A leucine on a loop of the bacterial ATP synthase gamma chain offers a hydrophobic contact among lysines and arginines. Together with neighboring helices, this loop forms the site for a helical minibinder of 94 residues. All structures and binding effects described here are computed, and none has been tested by experiment.

Target sequence: MANLQDIRRRIRSVKSIQQITNAMDMVATSRLRRAKEAANSNRPYAEKTAAVIRSVAAAASGISHPLLEQHAGGKRLILVMAADKGLAGAYSSNALKTAMTLVEDKANTQIVAVGRKSRDFFKNRGFDIVHERVGISERPKATHAQKLARTLIDAFEAGGVQEVYMVYTRFVSAITCVPEIVKLLPFEAEEGGAAHAQAQYIYEPNAEEVLGALLPQYLFTTIYAALLQSAASELSSRMNAMSNATDNAGELIGKLDLYYNKVRQAGITNEINEIVGGAEALK

Starting binder: MKEEKDEALENFKEIHDKIKDKLKNTPPTKEEKYTFFRTLLISAANVFDENPKNFEEVREMLEEIASLVDLEENEELEEEYEDVMEDFKEYKKE

Co-folded model of the target and the binder:
């Protein structure tokens, strides 16, 4: 057995593969960084927009708008965000599992699927998928959110939908991503109590028309923030899987290096013994 | 997606060729096979992401190497492999 040369060949083989995996890991890191920056830069705008709308809705009693209307019956529409491809650990399955908690009656449930994993999951289970968008999960654009928001608004205003929910995955950190449920429609003003006794806003031309402009904007902003959060969560989950592959290769290289040194040391010891033994034979 | 040769497909073919060469020249241990296959699997997922139409060629090449790896003895890697193959299966239903 050519132990030393064979071990060196094995080390070189694993290192060559590790270099390829590491290069793919660096690309994933760059994509995650961009997704995190997009999600973080959008968050203050989304939060401020929501706060303004809650304040206006709380201060303006008696306002009538189609997106505030409580429907007596109709279907539950669920916007479900998952990945377009695998190797993201449990990211997609966790989001889909969370969405299933909203399903009380399959026949009374409609799906708007974002991501191939979302579409395929609900299609294979016979759900009514009224709209789908695939190919955008890692890099959503504002135009994608605008179309999703319009689709949800149109479905709700047509009167066949009683409630609209969104399921996305909130990016907390590289190791923590949390699936969340958000009720999007009908819009409900938050009861914050009298502690929100605010200066009255000036509503031009009136509160109803101000809310009419703001509610679609709120939906767009909320959906876009969720898409950006979901993209960061997906990329983080995928990067964790790639980092494990690189680490596994590194561990194997370490084991092979240790083994090489042990075999090499045993060889040196034998050469010393042969020299000592040969000198003794000459005596 | 463009129909010309994409970078992900060419990278996969290079990795596939390298792994076949390593299997011929020095029979790898089980751990080495898992390491090689995991890298190939990630590359296959990248091919699907860039252009799913290239999947049929990638599928056959991936299956060839998978048959040489004892995936049943590595549950995590087997699950990852099945996840990628399910993506291809669902795409073909379209």
């Amino acid at each position: 057995m050519a132990n030393l040369q064979d071990i060196r060949r094995r080390i070189r083989s694993v290192k060559s593969i590790q270099q390829i995996t590491n290069a793919m890991d660096m690309v994933a890191t760059s994509r995650l960084r961009r997704a995190k920056e997009a999600a973080n830069s959008n968050r203050p705008y989304a939060e401020k927009t929501a706060a303004v709308i809650r304040s206006v809705a709380a201060a303006a009693s008696g306002i009538s708008h189609p997106l505030l209307e409580q429907h007596a019956g109709g279907k539950r529409l669920i916007l479900v965000m998952a990945a377009d491809k695998g190797l993201a650990g449990a990211y997609s399955s966790n989001a889909l599992k969370t969405a299933m908690t909203l399903v009380e009656d399959k026949a009374n449930t409609q799906i708007v699927a974002v991501g191939r994993k979302s579409r395929d999951f609900f299609k294979n289970r016979g759900f009514d998928i009224v709209h789908e968008r695939v190919g955008i999960s890692e890099r959503p654009k504002a135009t994608h959110a605008q179309k999703l928001a319009r689709t949800l608004i149109d479905a709700f205003e047509a009167g066949g939908v009683q409630e609209v929910y969104m399921v996305y995955t909130r990016f907390v950190s590289a190791i923590t991503c949390v699936p969340e449920i958000v009720k999007l429609l009908p819009f409900e003003a938050e009861e914050g109590g009298a502690a929100h006794a605010q200066a009255q806003y000036i509503y031009e031309p009136n509160a109803e028309e101000v809310l009419g402009a703001l509610l679609p904007q709120y939906l767009f902003t909320t959906i876009y923030a969720a898409l950006l959060q979901s993209a960061a969560s997906e990329l983080s989950s995928r990067m964790n899987a790639m980092s494990n592959a690189t680490d596994n290769a590194g561990e194997l290289i370490g084991k092979l290096d240790l083994y090489y040194n042990k075999v090499r040391q045993a060889g040196i010891t034998n050469e010393i013994n042969e020299i000592v033994g040969g000198a003794e034979a000459l005596k | 997606m463009k129909e010309e040769k994409d970078e992900a497909l060419e990278n996969f073919k290079e990795i596939h060729d390298k792994i076949k060469d390593k299997l011929k020249n020095t029979p790898p241990t089980k751990e080495e096979k898992y390491t090689f296959f995991r890298t190939l699997l990630i590359s296959a997922a990248n091919v699907f992401d860039e252009n799913p139409k290239n999947f049929e060629e990638v599928r056959e090449m991936l299956e060839e190497i998978a048959s040489l790896v004892d995936l049943e003895e590595n549950e995590e890697l087997e699950e990852e492999y099945e996840d990628v193959m399910e993506d291809f299966k669902e795409y073909k239903k379209e």

At the start, the binder's second helix lies against the target's I17, M24 and M242, with its first helix alongside. Its fourth helix meets the loop leucine, L87.

## Design 1: D49->S and D83->E

The binder's D49 forms a salt bridge with the target's K85 but sits near the like-charged E138. D83 pairs with the target's K117, touches G86 and hydrogen-bonds to the backbone of L87.

Together, the edits are predicted to be helpful, and this design becomes the current lead. S49 hydrogen-bonds to both K85 and E138, while E83 keeps the salt bridge but loses the backbone bond. Relief of charge repulsion may contribute, although neither edit is tested alone.

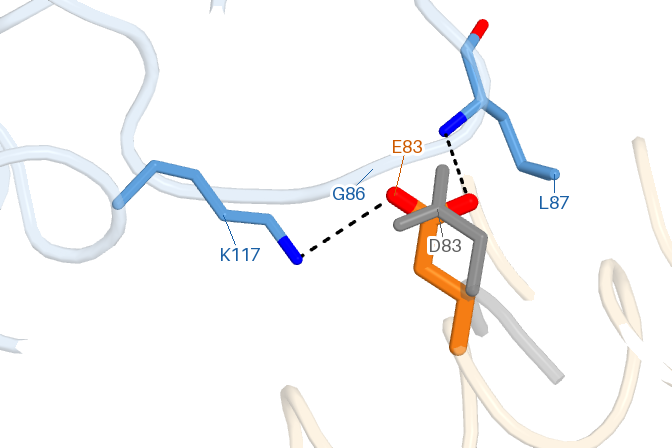
D83->E near the target's G86, L87 and K117; close-ups show the old side chain in gray, the new one in orange and target residues in blue. Throughout, dashed lines are the polar contacts of just the one model drawn; the description keeps to bonds found in a majority of the models.

## Design 2: E31->S and F36->L

The binder's E31 pairs with the target's K255 and touches L252, while F36 rests on S13, V14 and I17.

The predicted effect is strongly negative, and the current lead stays. No reliable bound arrangement emerges. Removing the charge or shrinking the aromatic side chain could each be responsible.

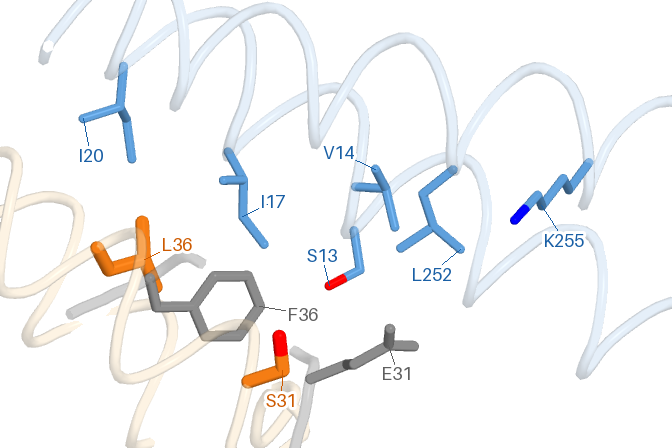
F36->L and E31->S with the target's S13, V14, I17, L252 and K255.

## Design 3: S49->K and V84->M

S49 hydrogen-bonds to the target's K85 and E138, and the binder's V84 contacts L87.

This design comes out far behind in the prediction and is set aside. The model cannot place it with confidence. Lysine might be repelled by K85, or methionine might crowd L87, but the two effects cannot be separated.

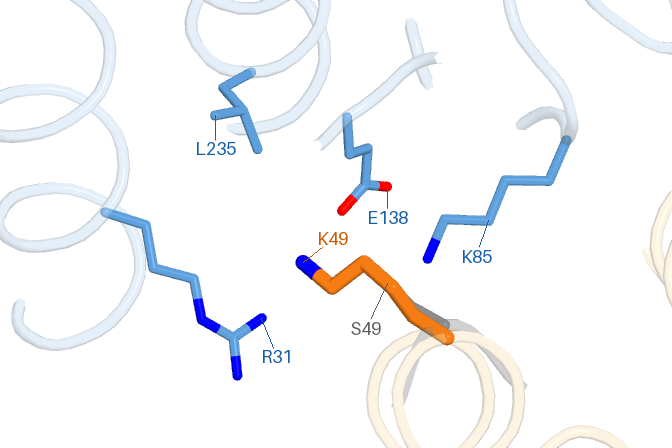
S49->K, overlaid on the earlier pose, with the target's R31, K85, E138 and L235.

## Design 4: N11->Y

N11, on the binder's first helix, has no consistent contact with the target.

The edit is expected to enhance affinity and joins the current lead. Y11 lies across the target's I20, A23, M24 and V27, and the binder's E14 and K18 now reach I20, although K22 loses some contacts. The large ring probably helps by covering a hydrophobic patch that asparagine leaves open.

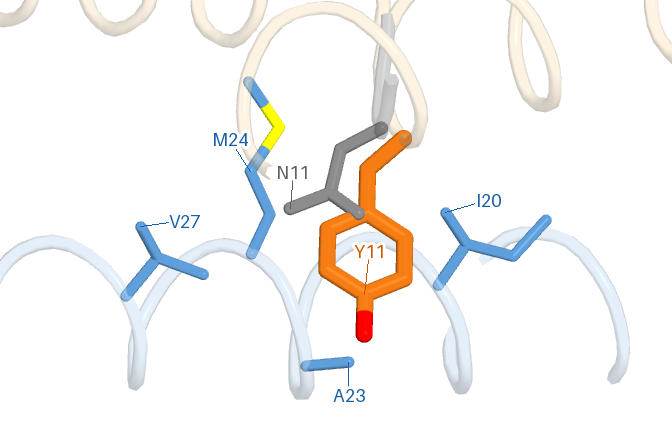
N11->Y with the target's I20, A23, M24 and V27, the old binder overlaid on the new pose.

## Design 5: E80->M

E80, on the binder's fourth helix, leans against the target's L87.

The predicted effect is positive, so the edit is carried forward. M80 touches the same leucine, and the binder's E83 now does too. A flexible nonpolar side chain is probably a better neighbor for leucine than a carboxylate, which is costly to shield from water.

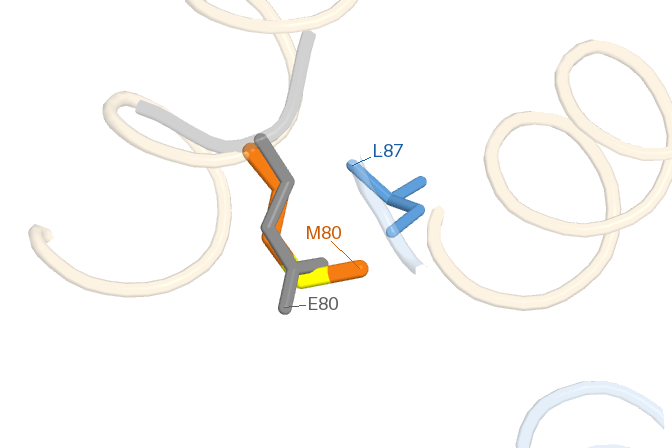
E80->M beside the target's L87.

## Design 6: T35->K

T35, on the binder's second helix, sits against the target's L252.

Lysine is predicted to be very harmful here and is dropped. With no dependable pose to inspect, the reason is uncertain. A long, positive side chain may fit poorly against L252, with the target's K255 nearby.

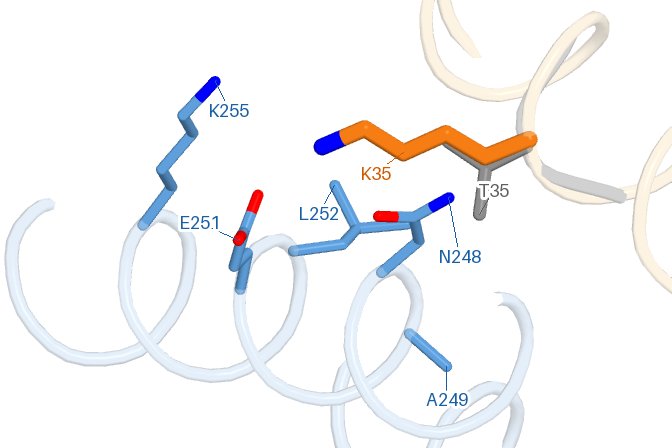
T35->K, overlaid on the earlier pose, with the target's N248, A249, E251, L252 and K255.

## Design 7: E32->I

The binder's E32 makes a salt bridge with the target's R10 and touches L252.

The design comes out behind in the prediction, leaving the current lead in place. I32 contacts R10, V14 and L252 but cannot pair with arginine's charge. The added hydrophobic contact apparently does not repay the lost salt bridge.

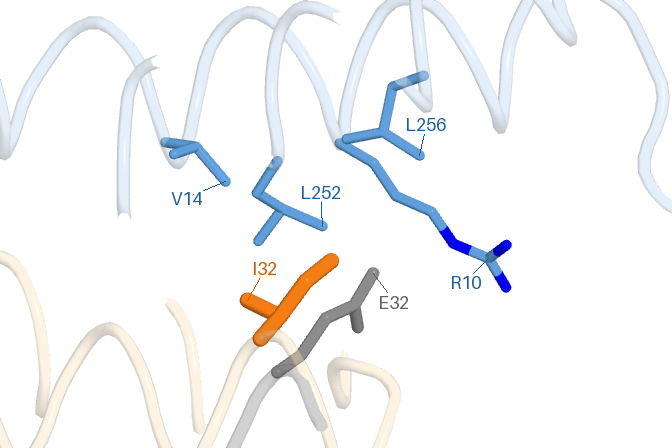
E32->I among the target's R10, V14, L252 and L256.

## Design 8: E7->F and E31->N

The binder's E7 touches the target's V27, and E31 pairs with K255.

These edits are expected to reduce affinity sharply, and neither is kept. F7 finds no lasting partner, N31 only grazes L252, and the binder's Y11 loses V27. Both designs that remove E31 fare badly, suggesting that its salt bridge matters, though each includes another edit.

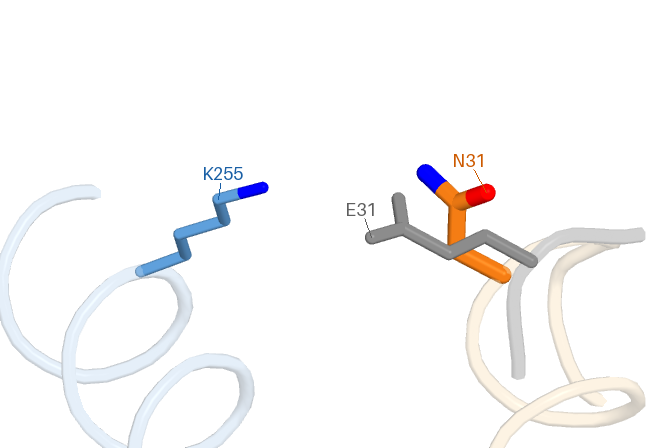
E31->N near the target's K255.

## Design 9: S49->G

In the current lead, S49 hydrogen-bonds to the target's R31 and E138 and rests against R238.

The predicted effect is large and negative, so serine stays. G49 merely brushes the target's K85, and the binder's E50 loses its backbone bond to R139. Glycine has no hydroxyl to sustain the polar network and may also loosen the helix.

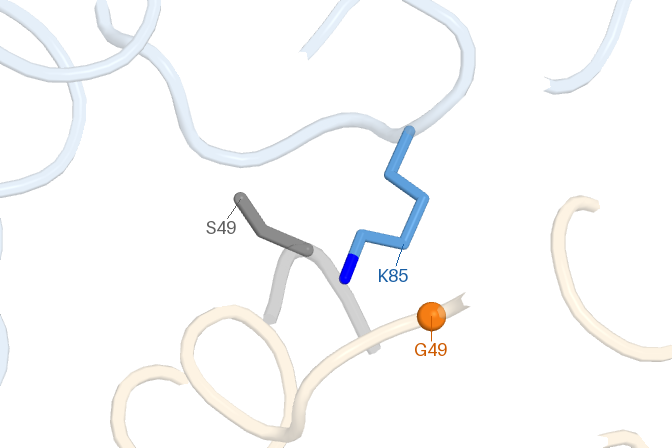
S49->G near the target's K85, the old binder overlaid on the new pose.

## Design 10: V84->N

V84, on the binder's fourth helix, is in contact with the target's L87.

Asparagine falls far behind in the prediction and is not retained. N84 hardly reaches L87, and the binder's E83 loses that contact. A polar amide seems a poor match for leucine. Since the design containing M84 also fares badly, compact size may matter as well as nonpolar character.

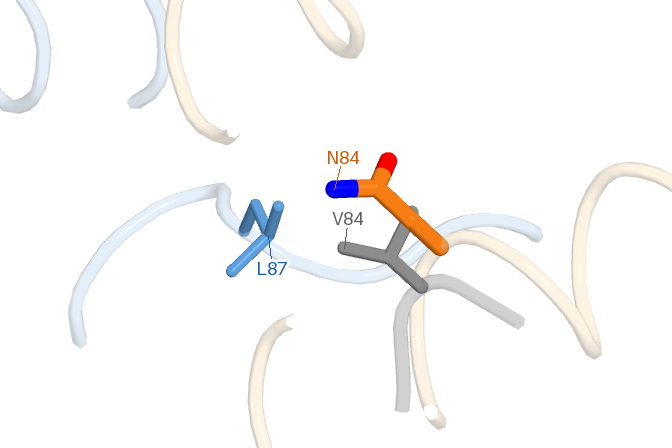
V84->N beside the target's L87.

## Design 11: I15->L and E50->I

The binder's I15 touches the target's I20. E50 pairs with R31 and bonds through its backbone to R139.

The pair is predicted to be harmless but offers no clear gain, so the current lead stands. L15 contacts I17 instead, while I50 lies against R31 and keeps the backbone bond, which needs no particular side chain. The salt bridge may be dispensable, or the edits may offset each other.

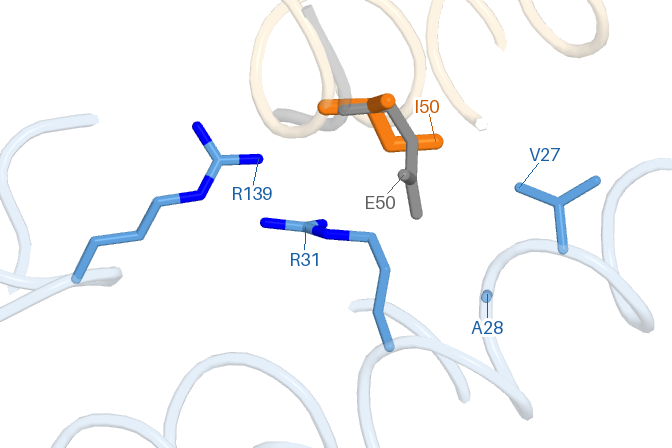
E50->I with the target's V27, A28, R31 and R139.

## Design 12: K22->E and T39->I

The binder's K22 touches the target's S13, and T39 only skims I17, T21 and A245.

This design comes out ahead in the prediction and becomes the current lead. E22 forms salt bridges with the target's R9 and R10 and a hydrogen bond with S13, and the binder's T26 also bonds to both arginines. I39 settles against I17 and A245. Charge matching and fuller hydrophobic packing are both plausible causes, and their shares are unknown.

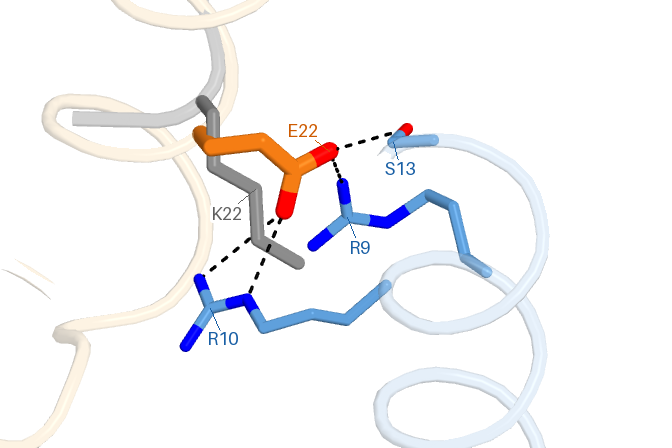
K22->E with the target's R9, R10 and S13.

## Design 13: R38->Y and F55->A

The binder's R38 makes only glancing contact with the target's N248. F55, on the third helix, has no regular target partner.

The predicted effect is about neutral, and the edits are left out. Y38 lies on A245 and N248, while A55 stays off the interface. The binder's N46 and S49 lose contact with R238, so gains and losses may cancel.

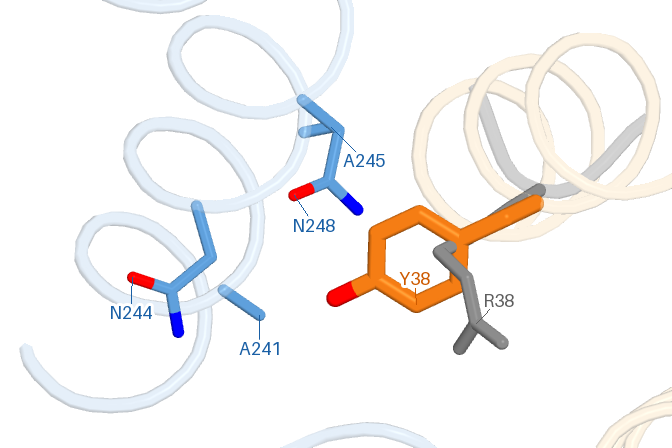
R38->Y with the target's A241, N244, A245 and N248.

## Design 14: A45->W

A45, on the binder's second helix, touches the target's L87.

Tryptophan is predicted to be harmful, so alanine remains. W45 reaches K85, L87 and R238, but the binder's Y11, I42 and N46 lose contacts with V27, A241 and R238, respectively. The bulky ring may displace the surrounding interface.

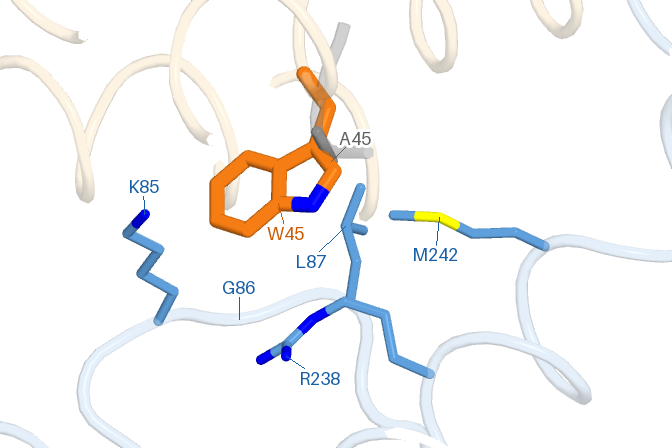
A45->W among the target's K85, G86, L87, R238 and M242.

## What the predictions favor

Design 12 is the best overall, with a confidently modeled interface and a large predicted advantage over the start. It carries N11->Y, K22->E, T39->I, D49->S, E80->M and D83->E.

Final binder: MKEEKDEALEYFKEIHDKIKDELKNTPPTKEEKYTFFRILLISAANVFSENPKNFEEVREMLEEIASLVDLEENEELEEMYEEVMEDFKEYKKE

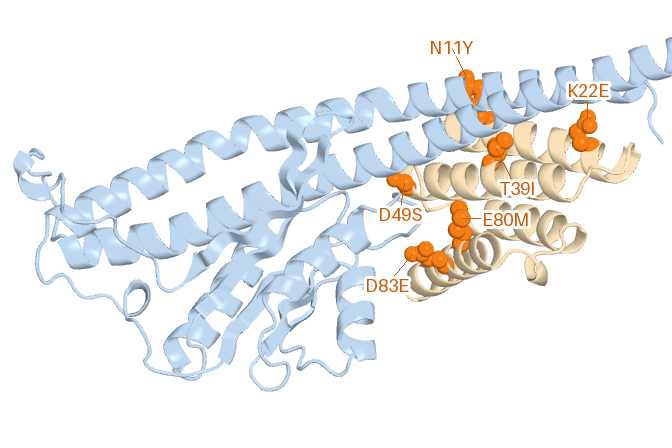
The final complex, with the target in pale blue, the binder in pale orange and side chains that differ from the start as orange spheres.

The predictions favor nonpolar cover for the target's hydrophobic patches. The binder's aromatic Y11 spans I20 to V27, F36 and I39 meet I17, and I42 meets M242. Around the target's L87, they favor methionine at binder position 80, compact valine at 84 and small alanine at 45.

Acidic binder residues suit the target's basic groups: E22 and E32 at R10, E31 at K255, and E83 and D87 at K117. Of these, only E32 is tested by a single edit. Binder position 49, between opposite charges, appears to suit a small, neutral hydrogen-bonding side chain such as serine.

The predictions argue against lysine at binder position 35, glycine at 49, asparagine at 84, tryptophan at 45, and trading the salt bridge at 32 for hydrophobic contact.